# A nanobody at the helices and strand edge of ATP synthase subunit gamma

A surface that mixes small nonpolar side chains, charged groups and exposed backbone poses a problem of chemical matching. A binder has to cover the nonpolar parts while supplying partners for the polar groups that it takes away from water. The site examined here is such a surface, on F0F1 ATP synthase subunit gamma from Betaproteobacteria, and the binder is a nanobody of 116 residues.

Target sequence: MSQRREIEAQLALYDDLSGILGAMRSFALAELHRISRREEAQQEVVRVLAQALQDVAPFQPPPEPALVDVWLLLGSVRGFCGSFNEDVVRAWRAKGGQRQPLIVVGERLAATMPEQASLFPVAGADGGLDAAAAIDRILAAFDAARRNVGQTCGLLACLRDEDGVRWQRLLPLPVKTAPAGAPPLMYEQPLVVAAGVSEHFLFHQLLALVLRSIRIENRQRLMQMENALHHLEQGSDELARRRNRLRQEEIVEEIEVITGMRGGMR

Starting nanobody: EVQLVESGGGLVQAGGSLGLSCSASGLTVSESWSGWYRQAPGKQREFVARIFTRGLTKYADTVKGRFTISRDNAKNTVYLQMNSLKPEDTAVYYCSSQRLHGLPYWGQGTLVTVSS

Predicted starting complex, target first:
């Protein structure tokens, strides 16, 4: 009787946990859909700006080589996303960045990082609506890191992608120009136009990366929640079978008491 | 102007307990990564504990299970409860808070001495 009651309590707990995980799965799925739409749109914006960047390239001085890279690691704000943050930390260690200025996006990534790293923390985006604000925070952190270094800085991003961690150079910008004589003057200020295109390209590249990082985070979270729900379902089935066996044993014992005629016979 | 003021340091016997406080002004601890570091004589400053904006905590392996970091957002104060103190915990303890997008601010330090 008490064994069966204990099993029934465990089944109730598994039901509660399944409900919580189901709600979390629904949230992750909704975020995944929302972010995927925005990421697709953002990829087109980046493509258009990449073309604009190449069109204005003859009006720009050649990019200065970066003397120091600021490293940007994109992590999560929330947990339960498998090895998402740990994969980023592992890639960072493998690349040997312990002495580079470091921008860390997301509290869960920051908690996973070794404490010896020099950090510029950035509040991560909870979802797609927060992503643009996260870019502003990342750019502010980059400006702070540049001032601290006092030298020309590149920007090198690390994010968890579908098949593993990906590294992407954001600065210096990917501009290839053939040497040429002085370009014709435009009717407007060509250096101002080129600077504007460059700033927009950087912003929208960052946004595309942040959106992709959020999408992969939510995909990992969805996978974790589906695995956990599957494990709970198997556990519930096993507990239900044990409860049923105990109930059958109790019925048999009750029948033996009723039919065994102990103590009442002469 | 950001100021962090530590208090609560002192002399304590091995195995004893001591609570440290860090009162902040000029920044909001609930919107910052706050923590405690310590520096023993002749040694480098080392990480002790951190509390993040959403309340997640992290500890150095040498203090895990014995020390607890917490904060009171209404008082804009960060705490470090130190239990089961050992002589190797003797150090100047520094409070640190770091705004997002910025370098950390430091307190003046408070001395903790653990006698054997």
């Amino acid at each position: 009787m008490s064994q069966r009651r204990e099993i029934e309590a465990q089944l109730a707990l598994y039901d509660d946990l399944s409900g919580i995980l189901g709600a979390m799965r629904s949230f992750a799925l909704a975020e995944l859909h929302r972010i995927s739409r925005r990421e697709e749109a953002q990829q087109e914006v980046v493509r258009v700006l990449a073309q604009a960047l190449q069109d204005v390239a003859p009006f720009q001085p050649p990019p200065e080589p970066a003397l120091v890279d600021v490293w940007l690691l994109l992590g999560s704000v929330r947990g339960f996303c498998g090895s998402f943050n740990e994969d980023v930390v592992r890639a960072w260690r493998a690349k040997g960045g312990q002495r580079q200025p470091l921008i860390v996006v997301g509290e869960r990534l920051a908690a996973t990082m070794p404490e010896q790293a020099s950090l510029f923390p950035v509040a991560g985006a909870d979802g797609g609506l927060d992503a643009a604000a996260a870019i502003d925070r990342i750019l502010a952190a980059f400006d702070a890191a540049r001032r601290n270094v006092g030298q020309t800085c590149g920007l090198l991003a690390c994010l968890r992608d579908e098949d593993g961690v990906r590294w992407q150079r954001l600065l210096p910008l990917p501009v290839k120009t053939a040497p040429a004589g002085a370009p014709p003057l435009m009717y407007e200020q060509p250096l101002v136009v080129a600077a504007g295109v460059s700033e927009h390209f950087l912003f929208h590249q960052l946004l595309a990366l942040v959106l992709r990082s959020i999408r992969i985070e939510n995909r990992q979270r969805l996978m974790q929640m589906e695995n956990a729900l599957h494990h709970l379902e198997q556990g519930s089935d096993e507990l239900a079978r044990r409860r049923n066996r105990l109930r059958q044993e109790e019925i048999v014992e009750e029948i033996e008491v009723i039919t065994g005629m102990r103590g009442g016979m002469r | 102007e950001v100021q962090l003021v530590e208090s609560g340091g002192g002399l304590v016997q091995a195995g004893g307990s001591l609570g440290l406080s860090c009162s902040a002004s000029g920044l909001t601890v609930s919107e910052s990564w706050s923590g405690w570091y310590r520096q023993a004589p002749g040694k480098q400053r080392e990480f002790v504990a951190r509390i993040f904006t959403r309340g997640l905590t992290k500890y150095a392996d040498t203090v895990k299970g014995r020390f607890t970091i917490s904060r009171d957002n209404a008082k804009n104060t960060v705490y470090l409860q130190m239990n089961s103190l050992k002589p190797e915990d003797t150090a100047v303890y520094y409070c640190s808070s770091q705004r997002l997008h910025g370098l950390p601010y430091w307190g003046q330090g408070t001395l903790v001495t653990v006698s054997s």

Every structure and every effect on binding described here is predicted by computation, not measured. Residues are numbered sequentially along each chain, without an antibody numbering scheme. Each trial edits the parent sequence, meaning the best design up to that point, and is compared with it.

## CDR2 and CDR3 around target Glu107 and Ala123

In trial 1, p.Thr53Val + p.Leu56Val is predicted to be a weaker binder than the parent sequence. In the parent's CDR2, Thr53 hydrogen-bonds to target Glu107 through its backbone and side chain, while Leu56 rests against Ala111 on the same target helix. The variant cannot be placed reliably on the target, so its contacts are unknown. Valine lacks threonine's hydroxyl and leucine's reach, and either loss could matter. Neither edit is kept.

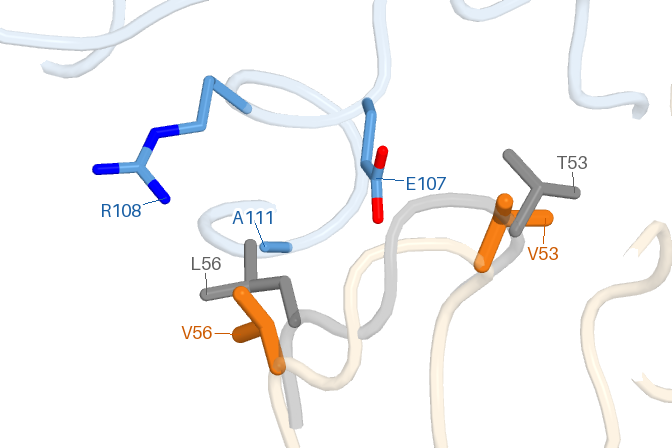
The edits p.Thr53Val + p.Leu56Val beside target Glu107, Arg108 and Ala111, with old side chains in gray, new ones in orange and target residues in blue. Dashes in these pictures mark polar contacts in a single prediction; the discussion ignores those that don't recur across predictions.

In trial 2, computed binding by the p.Leu100Arg variant trails that of the parent. Leu100, in CDR3, lies against target Ala123, whereas the arginine variant has no dependable bound structure. A plausible reading is that a long cation suits this nonpolar contact poorly, particularly with target Arg137 nearby. The edit is dropped.

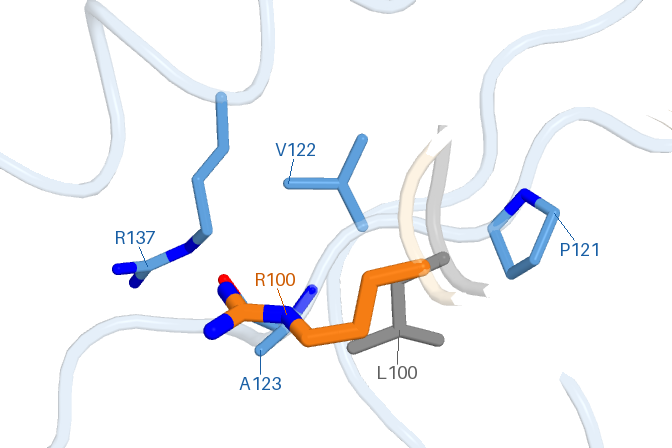
The p.Leu100Arg variant laid onto the parent's pose, with target Pro121, Val122, Ala123 and Arg137.

According to the structural model, p.Arg54Leu + p.Leu100Thr, trial 3, decreases binding. The parent's Arg54, in CDR2, leans on target Val77 and Glu107, hydrogen-bonds to Glu107 through its backbone, and forms a salt bridge with target Asp126. Leucine cannot form that bridge, and threonine offers target Ala123 less nonpolar surface than Leu100 does. The variant's placement is uncertain and the two effects cannot be separated. The parent stands.

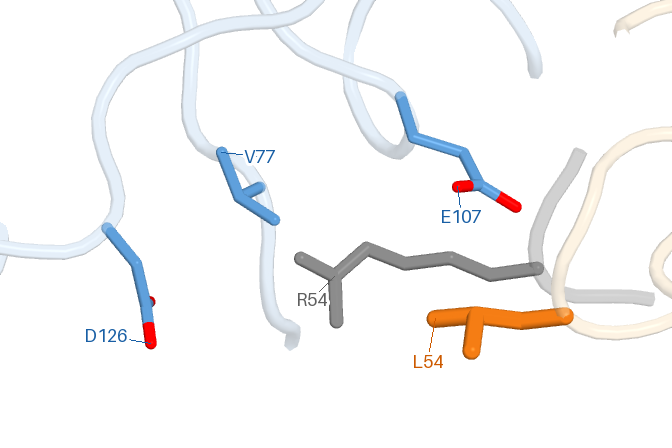
The edit p.Arg54Leu with target Val77, Glu107 and Asp126.

Trial 4 introduces p.Arg54Tyr + p.Leu56Asp; relative to the parent, predicted binding deteriorates. Tyrosine removes the charge that pairs with target Asp126, and aspartate puts a carboxylate where leucine covers the methyl group of target Ala111. Burying a charge there would probably be costly, but with paired edits and no trustworthy pose, this remains an inference. Both are discarded.

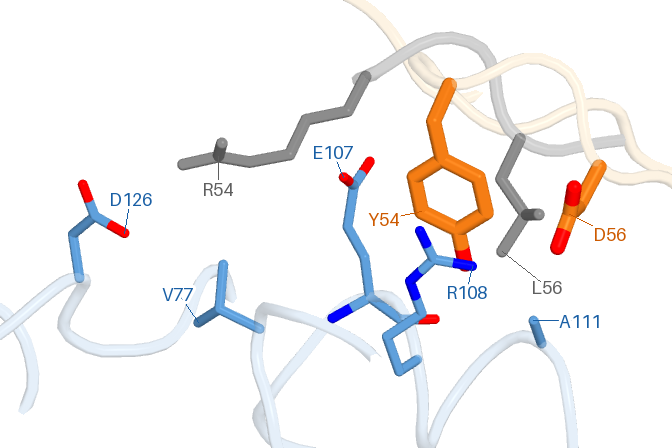
The edits p.Arg54Tyr + p.Leu56Asp with target Val77, Glu107, Arg108, Ala111 and Asp126.

Trial 5, p.Arg54Glu + p.Leu100Tyr, amounts to a predicted improvement. Binder Glu54 gives up the salt bridge to target Asp126 and only grazes Val77 and Glu107. Binder Tyr100, however, extends leucine's contact with target Ala123 across Pro121 and Val122, and hydrogen-bonds to target Glu107.

Tyrosine suits such a boundary, since its ring can cover nonpolar atoms while its hydroxyl serves a carboxylate. The contacts suggest that it supplies the gain, although neither edit is tested alone. The Asp126 bridge is evidently dispensable in this combination. Both edits enter the parent sequence.

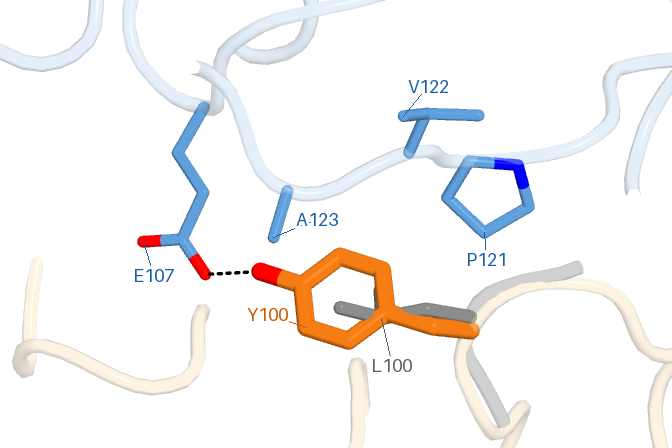
The edit p.Leu100Tyr with target Glu107, Pro121, Val122 and Ala123.

## Polar contacts at target Glu107, Leu119 and Glu115

Following p.Thr53Arg + p.Gln98Phe in trial 6, the nanobody is expected to bind far less tightly. In the parent, Thr53 hydrogen-bonds to target Glu107, while Gln98 of CDR3 hydrogen-bonds to the backbone of target Leu119 and sits against Pro121. No credible complex emerges for the variant. Both replacements are bulkier, and phenylalanine has no side-chain donor, so crowding and lost hydrogen bonds are both possible causes. Neither edit is retained.

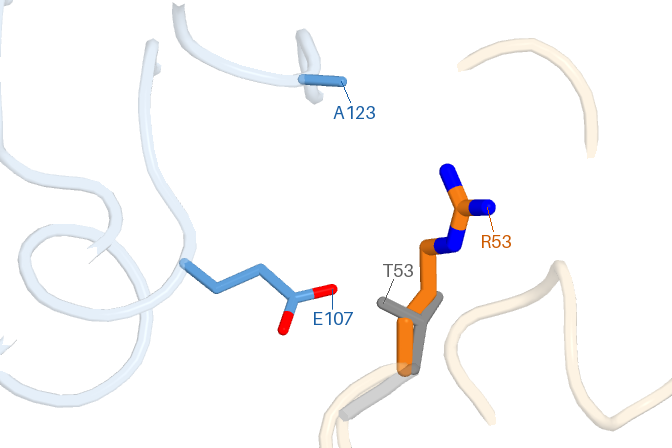
The edit p.Thr53Arg, with the variant laid onto the parent's pose, beside target Glu107 and Ala123.

In trial 7, p.Arg50Lys is predicted to be a stronger binder than its parent. Arginine and lysine at this CDR2 position each form a salt bridge with target Glu115. The gains appear elsewhere: framework Tyr37 of the binder now hydrogen-bonds to Glu115, and binder His101 meets target Ala141. The smaller ammonium group may preserve the charge pair while letting neighboring residues settle closer. Lys50 is carried forward.

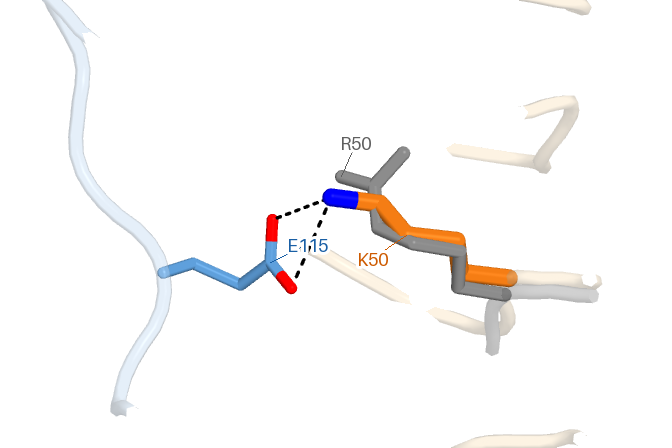
The edit p.Arg50Lys with target Glu115.

In trial 8, modelled binding by p.Lys50Asn + p.Lys58Glu falls far behind that of the parent. Both CDR2 lysines pair with target Glu115, and Lys58 also contacts target Ala111 and hydrogen-bonds to the backbone of Met113. The variant's position is unresolved, but neutralizing one charge and reversing the other probably turns attraction to Glu115 into repulsion. The share of each edit is unknown, and both lysines stay.

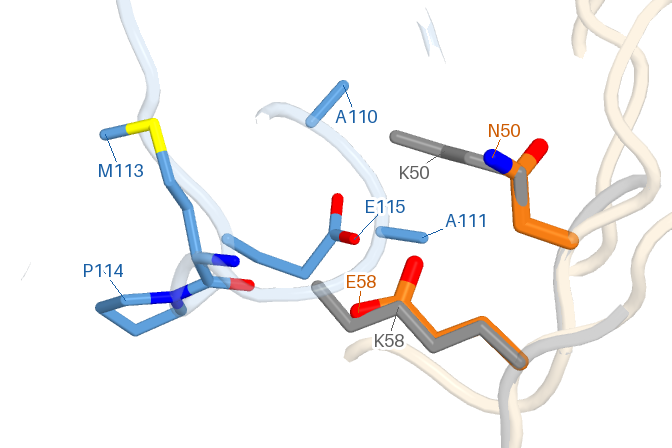
The p.Lys50Asn + p.Lys58Glu variant laid onto the parent's pose, with target Ala110, Ala111, Met113, Pro114 and Glu115.

## CDR3 along the target strand

In the model for trial 9, p.His101Ala leaves binding about the same. Binder His101 makes a backbone-to-backbone hydrogen bond with target Pro121 and lies against Arg137, Ala140 and Ala141 of a target helix. Alanine keeps the backbone bond and the Ala141 contact, which suggests that the imidazole ring adds little on balance. With no clear gain, the parent retains histidine.

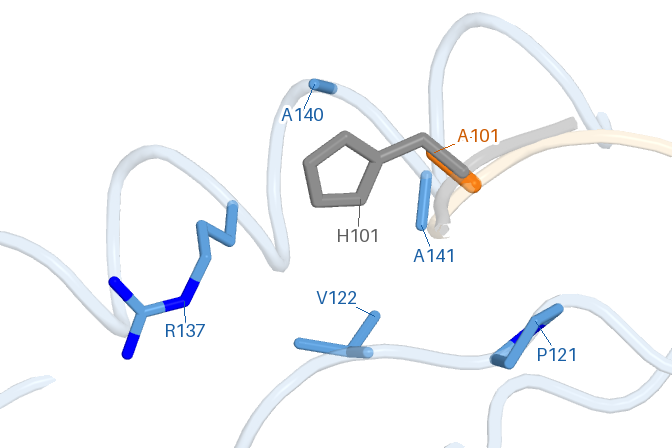
The edit p.His101Ala with target Pro121, Val122, Arg137, Ala140 and Ala141.

Trial 10 introduces p.Tyr100Arg; relative to the parent, computed binding deteriorates sharply. Tyrosine covers the target from Pro121 to Ala123 and hydrogen-bonds to Glu107, whereas the variant yields no reliable pose. Arginine could in principle pair with Glu107, yet it has now fared worse than both leucine and tyrosine. The position appears to prefer a large, uncharged packing surface, and Tyr100 stays.

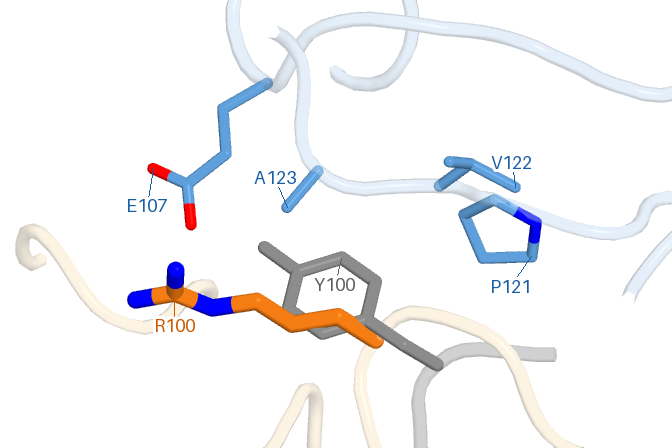
The edit p.Tyr100Arg with target Glu107, Pro121, Val122 and Ala123.

Trial 11, p.Gln98Trp, amounts to a large predicted setback. Glutamine's slender side chain reaches the backbone of target Leu119 while fitting against Pro121. Tryptophan also carries a hydrogen-bond donor, but within a broad, rigid ring that probably cannot adopt the same geometry. The modelled complex is too uncertain to confirm this, and the edit is set aside.

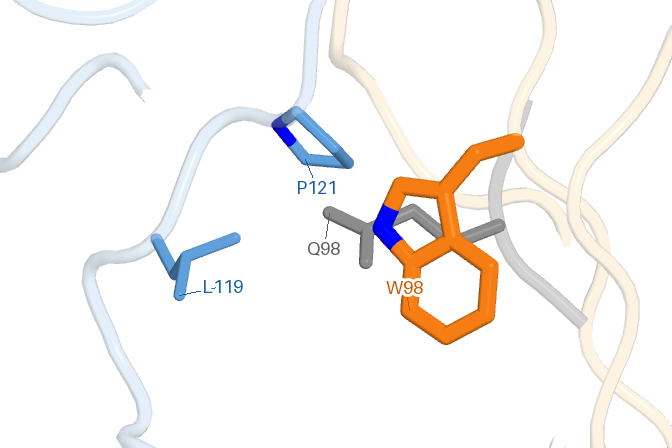
The edit p.Gln98Trp with target Leu119 and Pro121.

Following p.Arg99Lys + p.Leu103Asp in trial 12, the nanobody is expected to bind less tightly. Binder position 99 only brushes target Pro121 with either side chain. At position 103, leucine's contact with target Phe120 gives way to a hydrogen bond from aspartate to target Asn148. That bond may not repay the lost hydrophobic contact and the cost of desolvating a carboxylate, though a contribution from Lys99 cannot be excluded. The parent is unchanged.

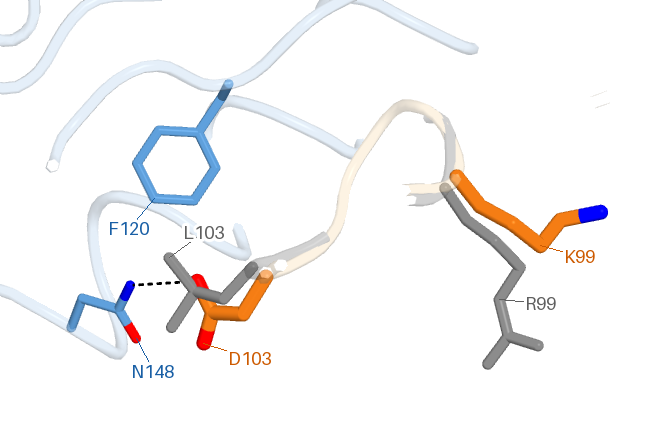
The edits p.Arg99Lys + p.Leu103Asp with target Phe120 and Asn148.

In trial 13, p.Gln98Tyr is predicted to be a far weaker binder than the parent. No dependable structure shows what replaces glutamine's contacts with target Leu119 and Pro121. Tyrosine and tryptophan each fare badly here alone, as does phenylalanine in a paired edit. The likely explanation is that an aromatic ring fits poorly at this strand edge even when it bears a donor. Gln98 remains.

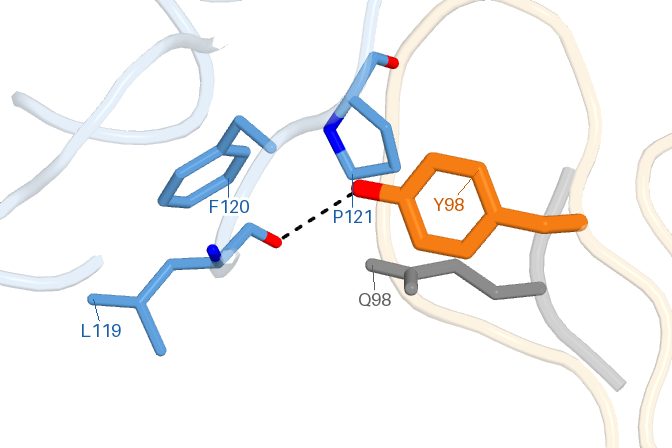
The edit p.Gln98Tyr with target Leu119, Phe120 and Pro121.

## The target's helical alanines and the margin of CDR3

In trial 14, computed binding by p.Phe52Met lags far behind that of the parent. Phe52, in CDR2, covers target Glu107, Ala110 and Ala111, where the short alanine side chains leave room for a flat ring to approach the helix. The methionine variant cannot be positioned with confidence. Since methionine is also nonpolar, shape and rigidity seem to matter beyond hydrophobicity alone. Phenylalanine is kept.

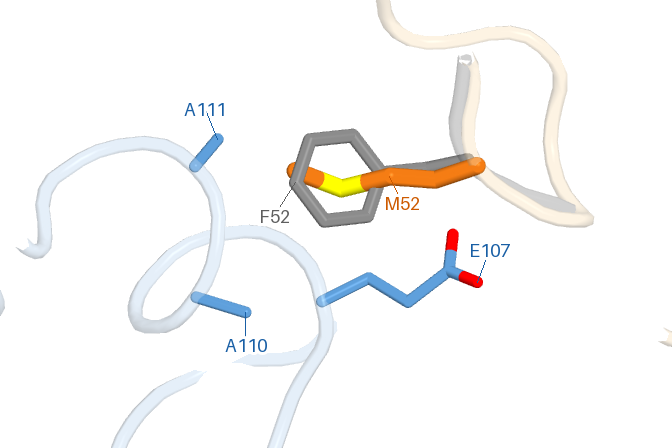
The edit p.Phe52Met with target Glu107, Ala110 and Ala111.

According to the structural model, p.Gly102Glu, trial 15, greatly increases binding. Glycine and glutamate at this CDR3 position both make only glancing contact with target Leu119, Phe120 and Pro121, so the contacts do not explain the result. Replacing glycine might restrict the loop's flexibility, or the charge might act at a distance, but both ideas are conjecture. The edit is carried forward.

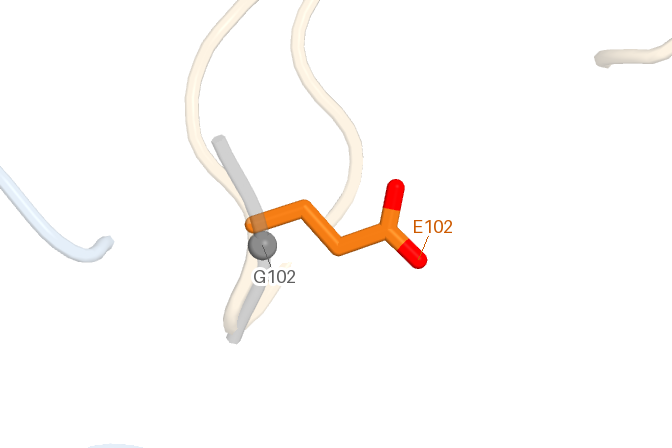
The edit p.Gly102Glu, with no target residue close enough to be drawn.

## The assembled interface

The best design overall is p.Arg50Lys + p.Arg54Glu + p.Leu100Tyr + p.Gly102Glu. It is predicted to bind far better than the starting nanobody, and its interface is modelled with confidence.

Final nanobody: EVQLVESGGGLVQAGGSLGLSCSASGLTVSESWSGWYRQAPGKQREFVAKIFTEGLTKYADTVKGRFTISRDNAKNTVYLQMNSLKPEDTAVYYCSSQRYHELPYWGQGTLVTVSS

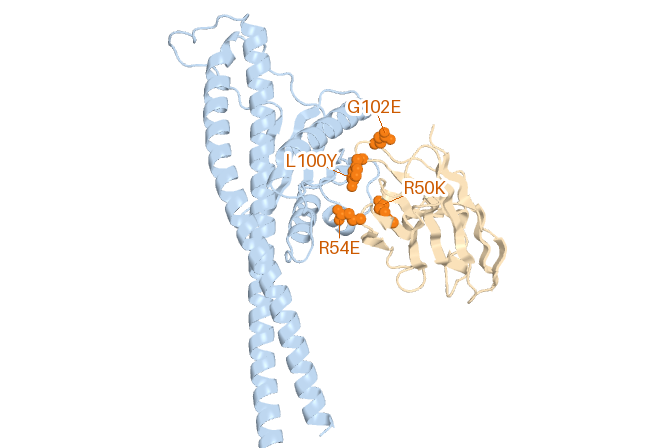
The whole final complex, with the target in pale blue, the binder in pale orange and the side chains that differ from the start as orange spheres.

On the target helix bearing Glu107, the predictions favor a flat aromatic ring at binder position 52. Binder Trp33 and Leu56 add packing, while Trp33, Thr53 and Tyr100 hydrogen-bond to Glu107. Binder Glu54 also bonds to Glu107 through its backbone in the final model, but brings a like charge close to it, so its presence is no evidence that an acid is preferred there. Around target Glu115, the favored arrangement is lysine at binder positions 50 and 58, supported by framework Tyr37 and Phe47.

Along the target strand, the predictions favor a slender donor such as glutamine at binder position 98, tyrosine at 100, and probably a nonpolar residue at 103 against target Phe120. Binder position 101 bonds through its backbone and tolerates alanine, while 102 does much better with glutamate than with glycine. The changes to avoid are aromatic rings at 98, arginine at 100, methionine in place of the ring at 52, and the joint loss of the positive charges facing target Glu115.